Client: A phenylalanine juts from a helix on my target, a head-tail joining protein from Stenotrophomonas, and I have an antibody Fv aimed at the surface around it.

The target sequence: MSDADMAFADLHVDLFEVFGRDGTVRRGSADAVPVRVVIEQGVERYGTNGEVVATVTVLSFMSSQWVPSAGDVVAVGAWIKKVEVLDSDDGFVAKAVMYG

The starting design: VH: EVQLQESGPGLVQPSQSLSITCTVSGFSLTSHAIHWVRQSPGKGLEWLGVILSTGETYYNAAFISRLSISKDNSKSQVFFKMNSLQTNDTAIYFCVRLDKKNGGLVYWGQGTLVTVSA VL: DVLMTQTPLSLPVSLGDQASISCRSSQTDELLKSNNDLEWYLQKPGQSPKLLIYKVSNRASGVPDRFSGSGSGTDFTLKISRVEAADLGVYYCFQKYDFQATFGGGTKLEIK

In silico complex, binder last:
């Protein structure tokens, strides 16, 4: 890992330190593991005409910690949501759309 | 050793802009966020905003229309600018860094008093 | 917007008393009720604020065990089991939510 890659990884850790929430993630019957996530509720998705076609919850994960897959269950205290789909992963931050 | 130091104008007239420079040492702005907090007799502590290591900014919604935070990583400086000052903006202004172990606001500058008076 | 209401605004005590300070969030969002990033700070005159408690109930390094934090949802409490002179000052709660952060209004702990 280059010095630039280490510095870039540190930048993404900073986002999670400031606005992240501690929780757990579980896949299938495996034991839940600790994870720190950034949670955005009410994220609008737009159609080709600029109209809102959906409002979703998006969770961001540090890719070094966890890359979400459909069916993963995330808990932040009593707040519990299931991953619907992996939205993006740039190698540092993985974003998932959550079921309502 | 982690240090932060604010440098500001002291006295500002109403309707003018406030500029404060936070100079940091003992860590890099490319790996740490800098928060801004002020303290006034009327409202106590108020969180004003943050600039992340990436340069992304988040502001207290009450201040977003008149607040701008920027930085120069190579100079280890963070710049705080607030427009349209009023007398109730009189306060001690702090730049602050988190402790990565606990996530709390642990490393504070000494603060700089800004007085808004005609 | 999250409003953090602290009660009481002023808490007069005798040394050795137990003190209890309350912090309540105005938000009813279910995610906020699961928030575990609530912090407590003490500011003594002429000093910067000092972290006492992070993540609701964890004492920061060097903080005596007579300080304890508790709570969940929208209601949080800081307790001091035996107040000492060094504990006098203004206490603030602090919470981050939805890319905002908010201090409570403060509680002054002072001698009767």
């Amino acid at each position: 890992m280059s010095d630039a890659d280490m510095a870039f990884a540190d930048l993404h850790v900073d986002l999670f330190e400031v606005f992240g929430r501690d929780g757990t993630v579980r896949r299938g019957s495996a034991d839940a593991v600790p994870v720190r996530v950034v949670i955005e509720q009410g994220v609008e998705r737009y159609g080709t005409n600029g109209e809102v076609v959906a409002t979703v919850t998006v969770l961001s994960f540090m890719s070094s910690q966890w890359v979400p897959s459909a069916g993963d269950v995330v808990a932040v205290g009593a707040w519990i949501k299931k991953v619907e789909v992996l939205d993006s992963d740039d190698g540092f931050v993985a974003k998932a759309v959550m079921y309502g | 050793e982690v240090q932060l130091q604010e440098s500001g104008p002291g006295l500002v007239q109403p309707s003018q802009s406030l500029s404060i420079t936070c100079t940091v040492s003992g860590f890099s702005l490319t790996s740490h966020a800098i928060h801004w907090v002020r303290q006034s007799p009327g409202k106590g502590l108020e969180w004003l905003g943050v600039i992340l290591s990436t340069g992304e900014t988040y502001y207290n919604a009450a201040f977003i229309s008149r607040l701008s935070i920027s930085k120069d990583n190579s100079k280890s400086q963070v710049f705080f600018k607030m427009n349209s000052l009023q007398t109730n903006d009189t306060a001690i202004y702090f730049c602050v860094r988190l402790d990565k172990k606990n996530g709390g606001l642990v490393y504070w500058g000494q603060g700089t008093l800004v007085t808004v008076s005609a | 917007d999250v409003l953090m209401t602290q009660t009481p605004l002023s808490l007069p005590v005798s040394l050795g008393d137990q003190a209890s300070i309350s912090c309540r969030s105005s938000q009813t969002d279910e995610l906020l009720k699961s928030n575990n990033d609530l912090e407590w700070y003490l500011q003594k005159p002429g000093q910067s604020p000092k972290l006492l408690i992070y993540k609701v109930s964890n004492r920061a390094s060097g903080v005596p065990d007579r300080f304890s934090g508790s709570g969940s949802g929208t209601d949080f409490t800081l307790k001091i089991s035996r107040v000492e002179a060094a504990d006098l000052g203004v206490y603030y709660c602090f919470q981050k939510y939805d890319f905002q952060a908010t201090f409570g209004g403060g509680t002054k702990l002072e001698i009767k």

Consultant: That is target F19, on a helix with L11, D14, L15, E17 and V18. VH mostly faces the helix, while VL also reaches strands carrying R21, V38, E40 and W79. Numbering is sequential along each chain; binder residues carry VH or VL, and the rest are the target's. Every structure and verdict here is a model's prediction, with no experiment behind it.

Client: The first candidate has VH T54L, VL L31G and VL N35T. The threonine touches L11, the leucine lies against I39, Q41 and W79, and the asparagine hydrogen-bonds to R21. What happens?

Consultant: The set is predicted to be neutral, so the start remains our baseline, the design to beat. VH L54 adds H12, while both smaller VL residues nearly lose contact. VL L32 moves against W79, which may compensate.

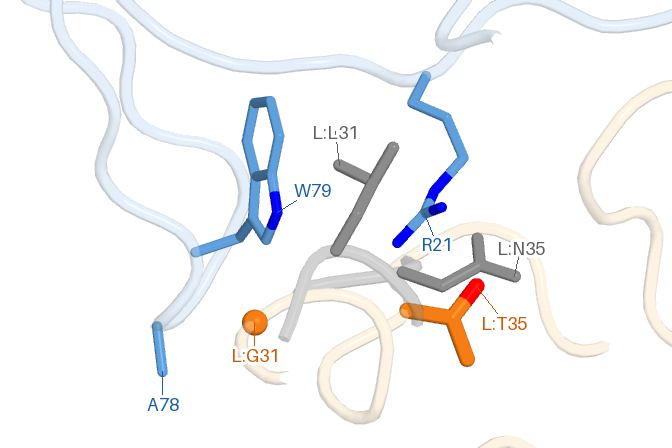
VL L31G and N35T near target R21, A78 and W79, with the old binder overlaid on the new pose, old side chains gray, new ones orange and target residues blue. Only one of the repeated predictions is pictured each time, with dashes for its possible hydrogen bonds; the description keeps to bonds found in a majority of the models.

Client: What about VH H32R, VH K100R and VL D98G? The histidine grazes D14, the lysine forms a salt bridge with E17, and the aspartate has no steady partner.

Consultant: This candidate is more likely to bind, by the model, and becomes the baseline. VH R100 keeps the salt bridge, VH R32 still grazes D14, and VH H35 gains V18. The added net positive charge may suit the acidic helix, though no single mutation can take credit.

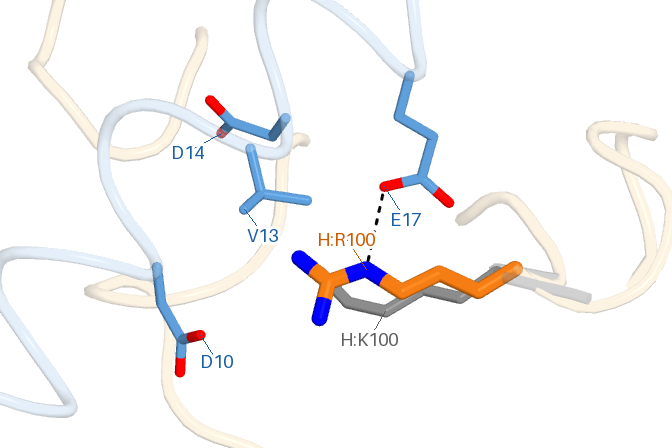
VH K100R with target D10, V13, D14 and E17.

Client: Next are VH L52T, VL D37E and VL F99I. The leucine covers L15 and V18, the aspartate skims G20, R21 and R36, and the phenylalanine, in CDR-L3, meets F19, V38 and E40.

Consultant: They are predicted to be strongly deleterious. The model cannot place the antibody reliably, so there are no new contacts to read. A small polar threonine may cover the helix's hydrophobic face poorly.

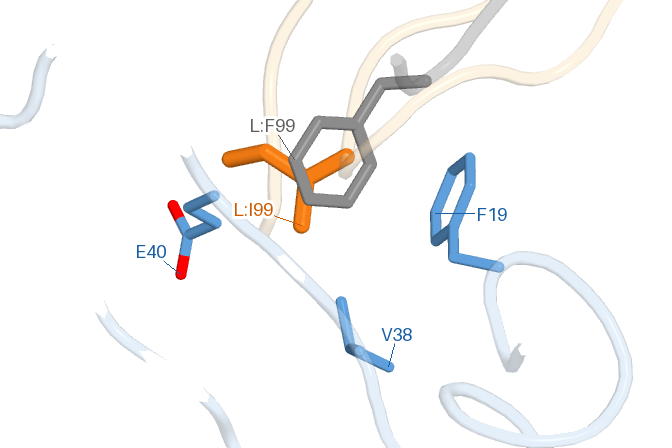
VL F99I with target F19, V38 and E40.

Client: And VH L98V with VL L31D, D37G and F99Y? VH L98 rests on E17 and V18, VL L31 on I39, Q41 and W79, and VL F99 on the F19 patch; VL D37 is peripheral.

Consultant: By the model, binding is less likely. VL Y99 adds L15 and a hydrogen bond to S60, but VH V98 loses V18, and VL D31 leaves I39 and Q41. Lost hydrophobic packing plausibly outweighs the gains.

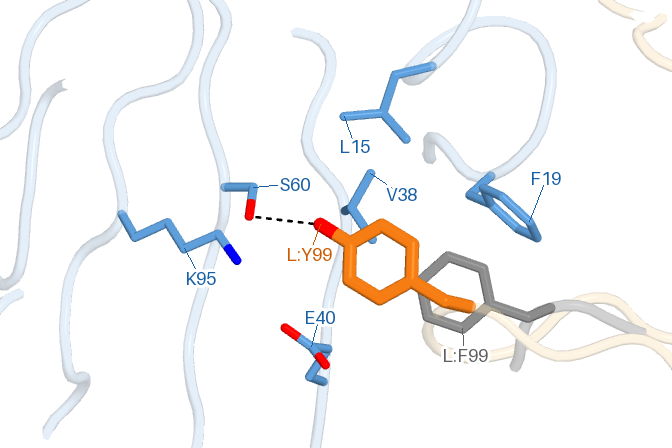
VL F99Y with target L15, F19, V38, E40 and S60.

Client: Suppose VL F99W comes alone, enlarging the ring against F19, V38 and E40.

Consultant: That mutation is predicted to be strongly deleterious. Tryptophan keeps those partners, reaches L15 and hydrogen-bonds to E40, yet VH S53 loses L11 and VL S34 loses its bond to R21. Its bulk may shift the whole fit.

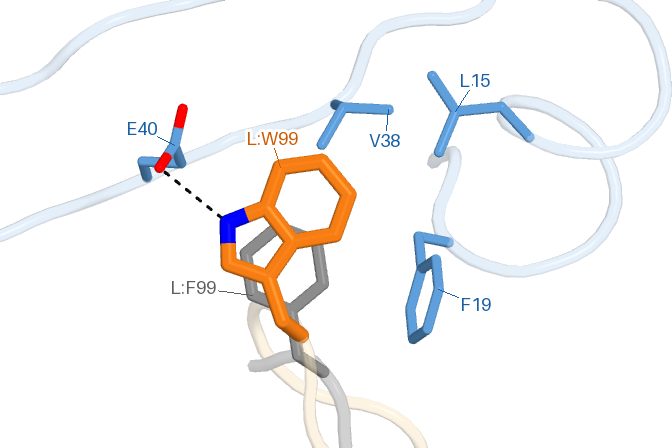
VL F99W with target L15, F19, V38 and E40.

Client: VH Y58, in CDR-H2, also leans on F19. How does VH Y58P fare?

Consultant: It is far less likely to bind, by the model. Proline still touches F19, but VH L52 loses V18. Proline restricts the backbone and lacks an amide hydrogen, so it may distort this segment as well as removing the aromatic ring.

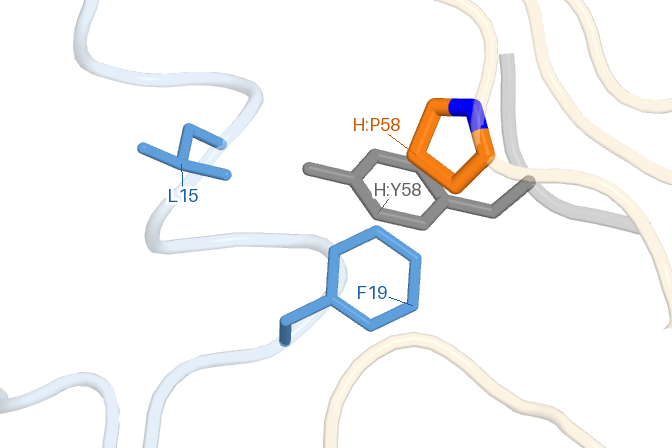
VH Y58P with target L15 and F19.

Client: What of VL F99L, again replacing the ring on F19, V38 and E40?

Consultant: The prediction is neutral, and the baseline stays. Leucine gives up V38 but holds F19 and E40, suggesting that an aromatic ring is optional here.

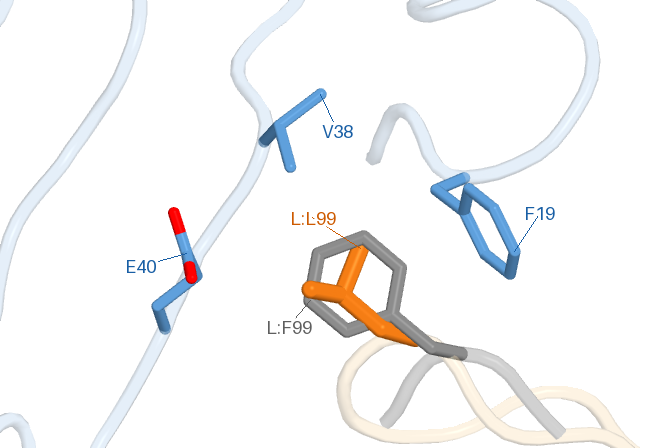
VL F99L with target F19, V38 and E40.

Client: Consider VH S31E, VH L52F and VL L31T. The serine brushes D10 and D14, VH L52 covers L15 and V18, and VL L31 contacts R21, I39, Q41 and W79.

Consultant: Binding becomes far less likely, and the model finds no dependable arrangement. Glutamate could repel the two aspartates, and phenylalanine could crowd the helix, but the causes cannot be separated.

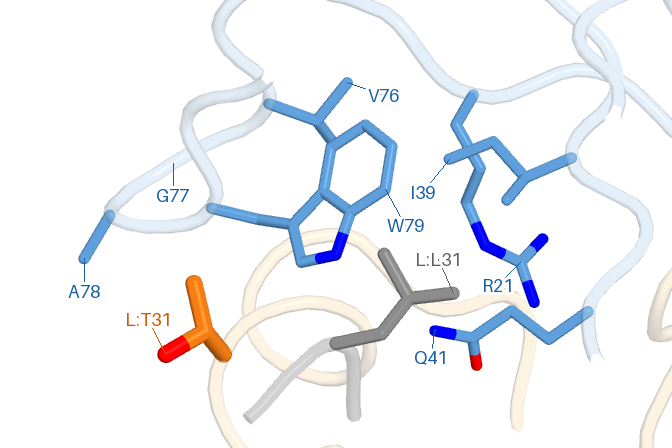
VL L31T with target R21, I39, Q41 and W79.

Client: VL Y97 only just reaches R21 and Q41. What does VL Y97V do?

Consultant: It is predicted to be neutral and is not kept. Valine makes no lasting contact, so the tyrosine probably contributes little.

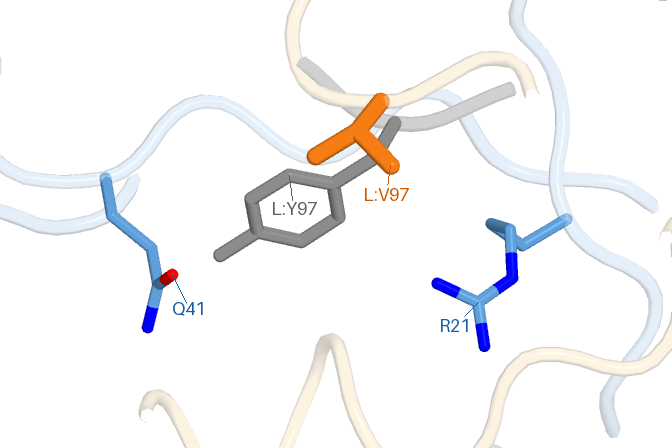
VL Y97V with target R21 and Q41.

Client: And VL S34A, in CDR-L1? The serine hydrogen-bonds to the backbone of V76, A78 and W79, while its own backbone bonds to R21.

Consultant: This mutation is predicted to be beneficial and joins the baseline. Alanine keeps the R21 bond and nestles against V76 and W79, while VL K33 gains a backbone-to-backbone hydrogen bond with A78. A methyl group apparently suits this hydrophobic spot, letting the loop settle without having to bury a hydroxyl.

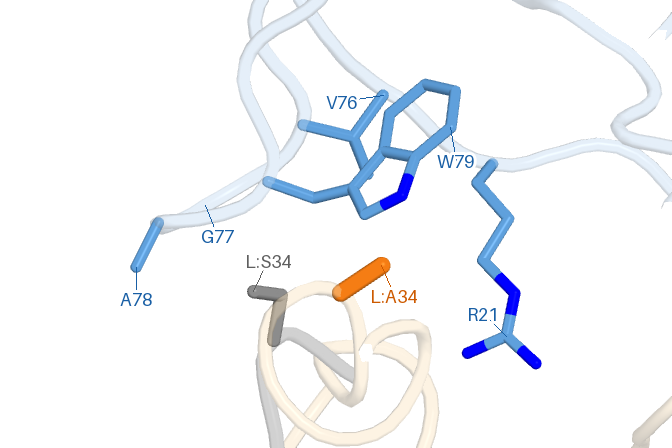
VL S34A with target R21, V76, A78 and W79.

Client: Now take VH G103L, VL N36D and VL F99L. The glycine has no steady contact, the asparagine bonds to the D22 backbone, and the phenylalanine sits on the F19 patch.

Consultant: Together they are predicted to be neutral, leaving the baseline alone. VH L103 reaches E17, but VL D36 loses D22, VL L99 loses V38 and VL K33 releases A78. Gains and losses may cancel.

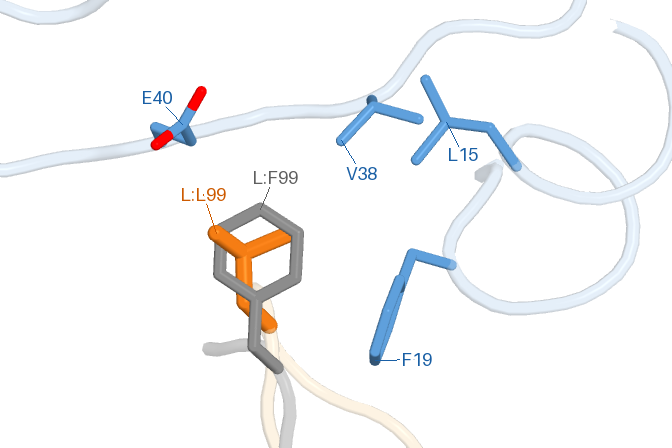
VL F99L with target L15, F19, V38 and E40.

Client: What if VL F99L comes with VH E56T and VL A34F? The glutamate has no regular partner, and the alanine lies against V76 and W79.

Consultant: The model makes that candidate far less likely to bind. VL F34 touches A78 and W79 but loses V76 and R21, and VL K33 again releases A78. VH T56 stays out of contact, so I suspect the new ring pries CDR-L1 away.

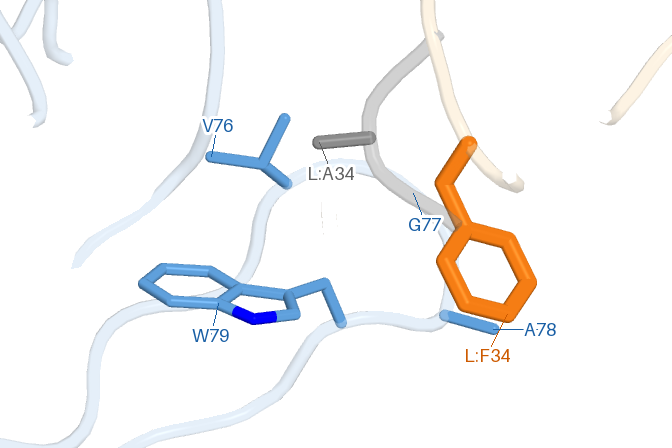
VL A34F with target V76, G77, A78 and W79.

Client: Another candidate combines VH E56T, VH G103H, VL L32A and VL F99L. Of the old residues, only the phenylalanine has steady contacts, with F19, V38 and E40.

Consultant: The combination is predicted to be beneficial, and all four enter the baseline. VH H103, in CDR-H3, lies against E17 and R36 and hydrogen-bonds to R36. VL L99 holds F19 and E40, and VH V50 gains V18. Histidine filling unused space is a plausible explanation, though it is not isolated.

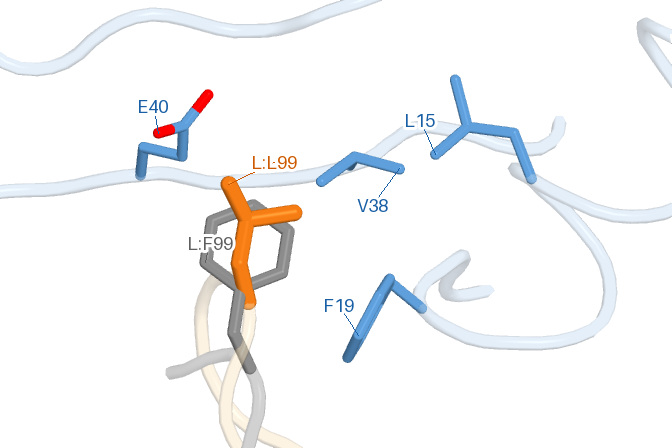
VL F99L with target L15, F19, V38 and E40.

Client: How about VL A34K alone, where alanine contacts R21, V76 and W79?

Consultant: The predicted effect is strongly deleterious. Lysine touches only A78; the VL K33 backbone bond to A78 disappears, as does the salt bridge from VL E30 to K81. As with phenylalanine, there seems to be too little room.

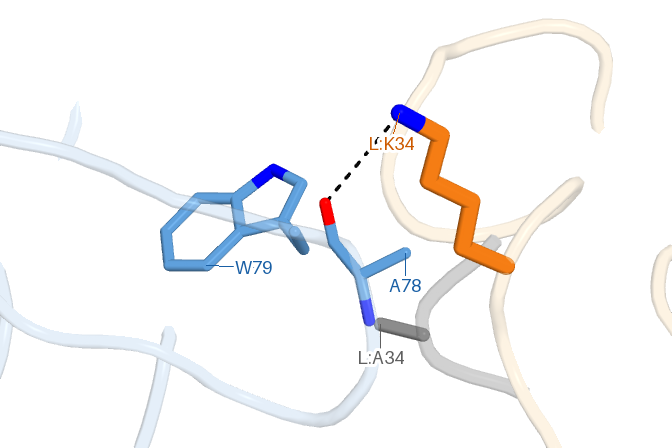
VL A34K near target A78 and W79, with the old binder overlaid on the new pose.

Client: Then VH T54S, VH H103L, VL D29G and VL L99S? In order, the old residues contact L11, touch E17 and R36, hydrogen-bond to Q41, and meet F19 and E40.

Consultant: Binding is about as likely as before, by the model, so the baseline holds. VH L103 covers E17 and R36 without the hydrogen bond, both serines make only faint contact, and VL G29 loses Q41. A new salt bridge from VL D37 to R21 may offset this.

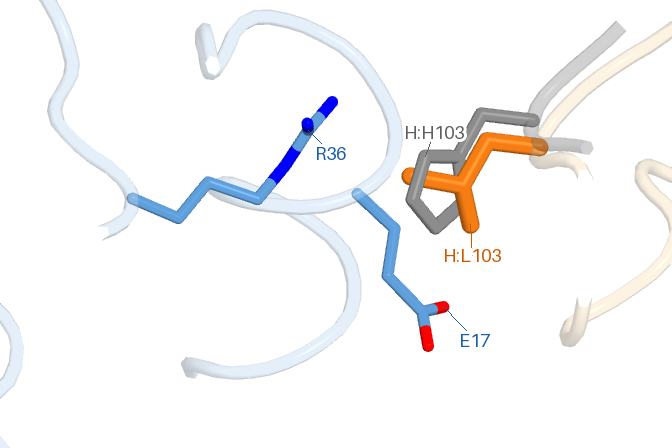
VH H103L with target E17 and R36.

Client: What about VH Y58N with VL K33S, D37G and G98L? The tyrosine spans L15 and F19, the lysine lies along A78 and W79, and the other two hardly reach the target.

Consultant: This set is predicted to be deleterious. VL S33 adds hydrogen bonding to the W79 backbone, but VH N58 loses L15, VH W47 loses F19, and VH H35 and V50 lose V18. Extra polar bonds seemingly cannot replace that hydrophobic cover.

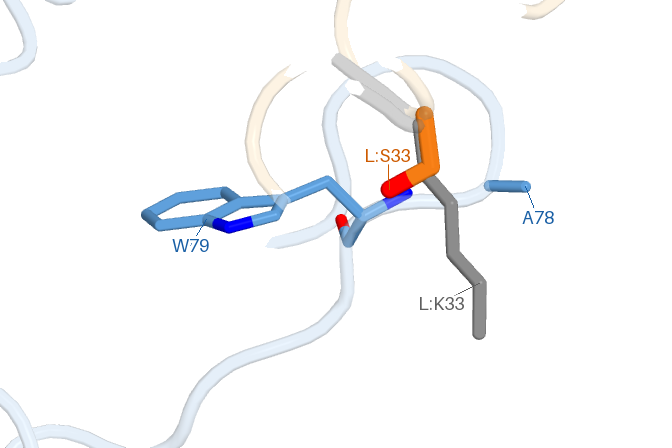
VL K33S with target A78 and W79.

Client: And VH L98V, VL K33H and VL Y97H? The leucine touches E17 and V18, the lysine A78 and W79, and the tyrosine grazes R21.

Consultant: The candidate is less likely to bind, by the model. Both histidines preserve the old contacts, whereas VH V98 falls short of V18. That points tentatively to the shorter valine, which also appears in an earlier deleterious set.

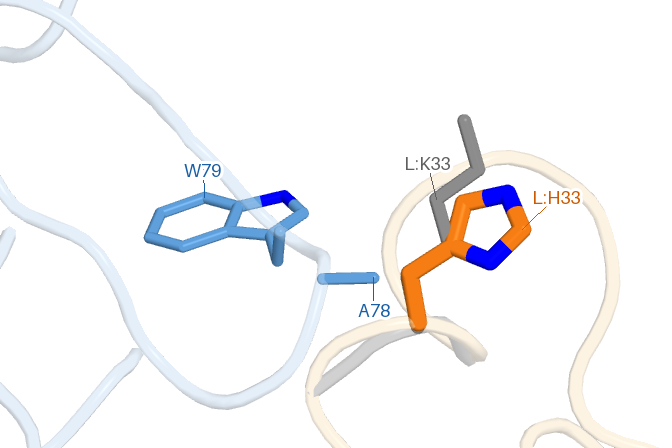
VL K33H with target A78 and W79.

Client: Take VH R32H, T54S, K101R and V106D. The arginine skims D10 and D14, the threonine touches L11, and the others lack steady contacts.

Consultant: They are predicted to be neutral and are not adopted. VH S54 keeps L11, and VH H32 grazes D14. VH H103 loses E17 and its hydrogen bond to R36, suggesting that neither is essential.

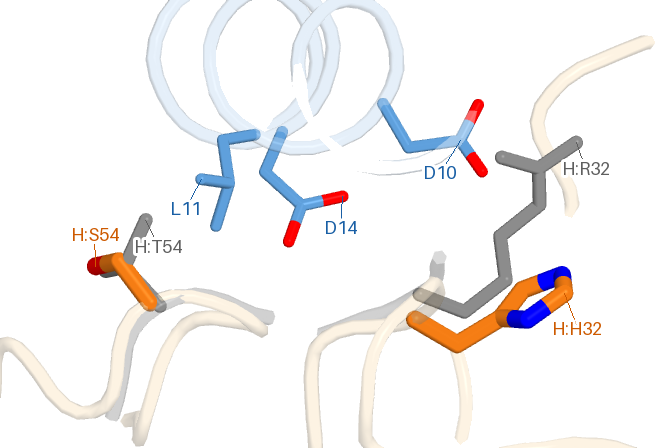
VH T54S and R32H with target D10, L11 and D14.

Client: Which design comes out best overall?

Consultant: The one carrying VH H32R, E56T, K100R and G103H with VL L32A, S34A, D98G and F99L. By the model, it is far more likely to bind than the start, and its interface is confidently predicted.

Its sequence: VH: EVQLQESGPGLVQPSQSLSITCTVSGFSLTSRAIHWVRQSPGKGLEWLGVILSTGTTYYNAAFISRLSISKDNSKSQVFFKMNSLQTNDTAIYFCVRLDRKNHGLVYWGQGTLVTVSA VL: DVLMTQTPLSLPVSLGDQASISCRSSQTDELAKANNDLEWYLQKPGQSPKLLIYKVSNRASGVPDRFSGSGSGTDFTLKISRVEAADLGVYYCFQKYGLQATFGGGTKLEIK

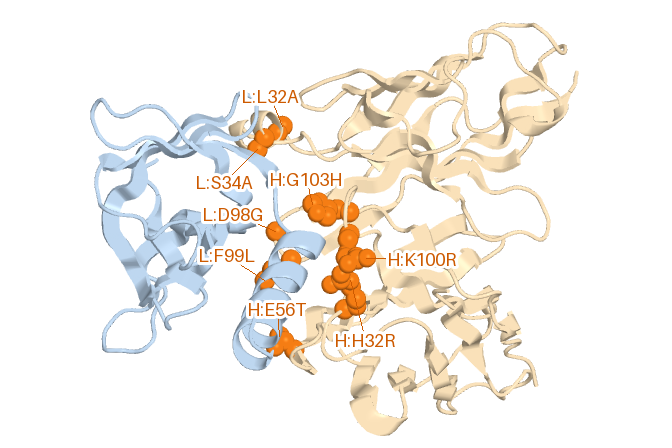
The final complex, with the target pale blue, the binder pale orange and side chains that differ from the start as orange spheres.

Client: So what does this target want from a binder?

Consultant: The predictions favor hydrophobic cover over L15, V18 and F19, from leucines at VH 52 and 98 and tyrosine at VH 58, although the evidence for the leucines comes from grouped mutations. Along the helix's acidic side, they favor a design with VH S53 bonding to D14 and positive charge nearby. Histidine or leucine at VH 103 can reach E17 and R36.

On VL, they favor a small alanine at 34 against V76 and W79, with the neighboring backbone bonded to A78, and accept phenylalanine or leucine at 99. They argue against long or bulky residues at VL 34, tryptophan at VL 99, proline at VH 58, and trading the packing around V18 for extra hydrogen bonds.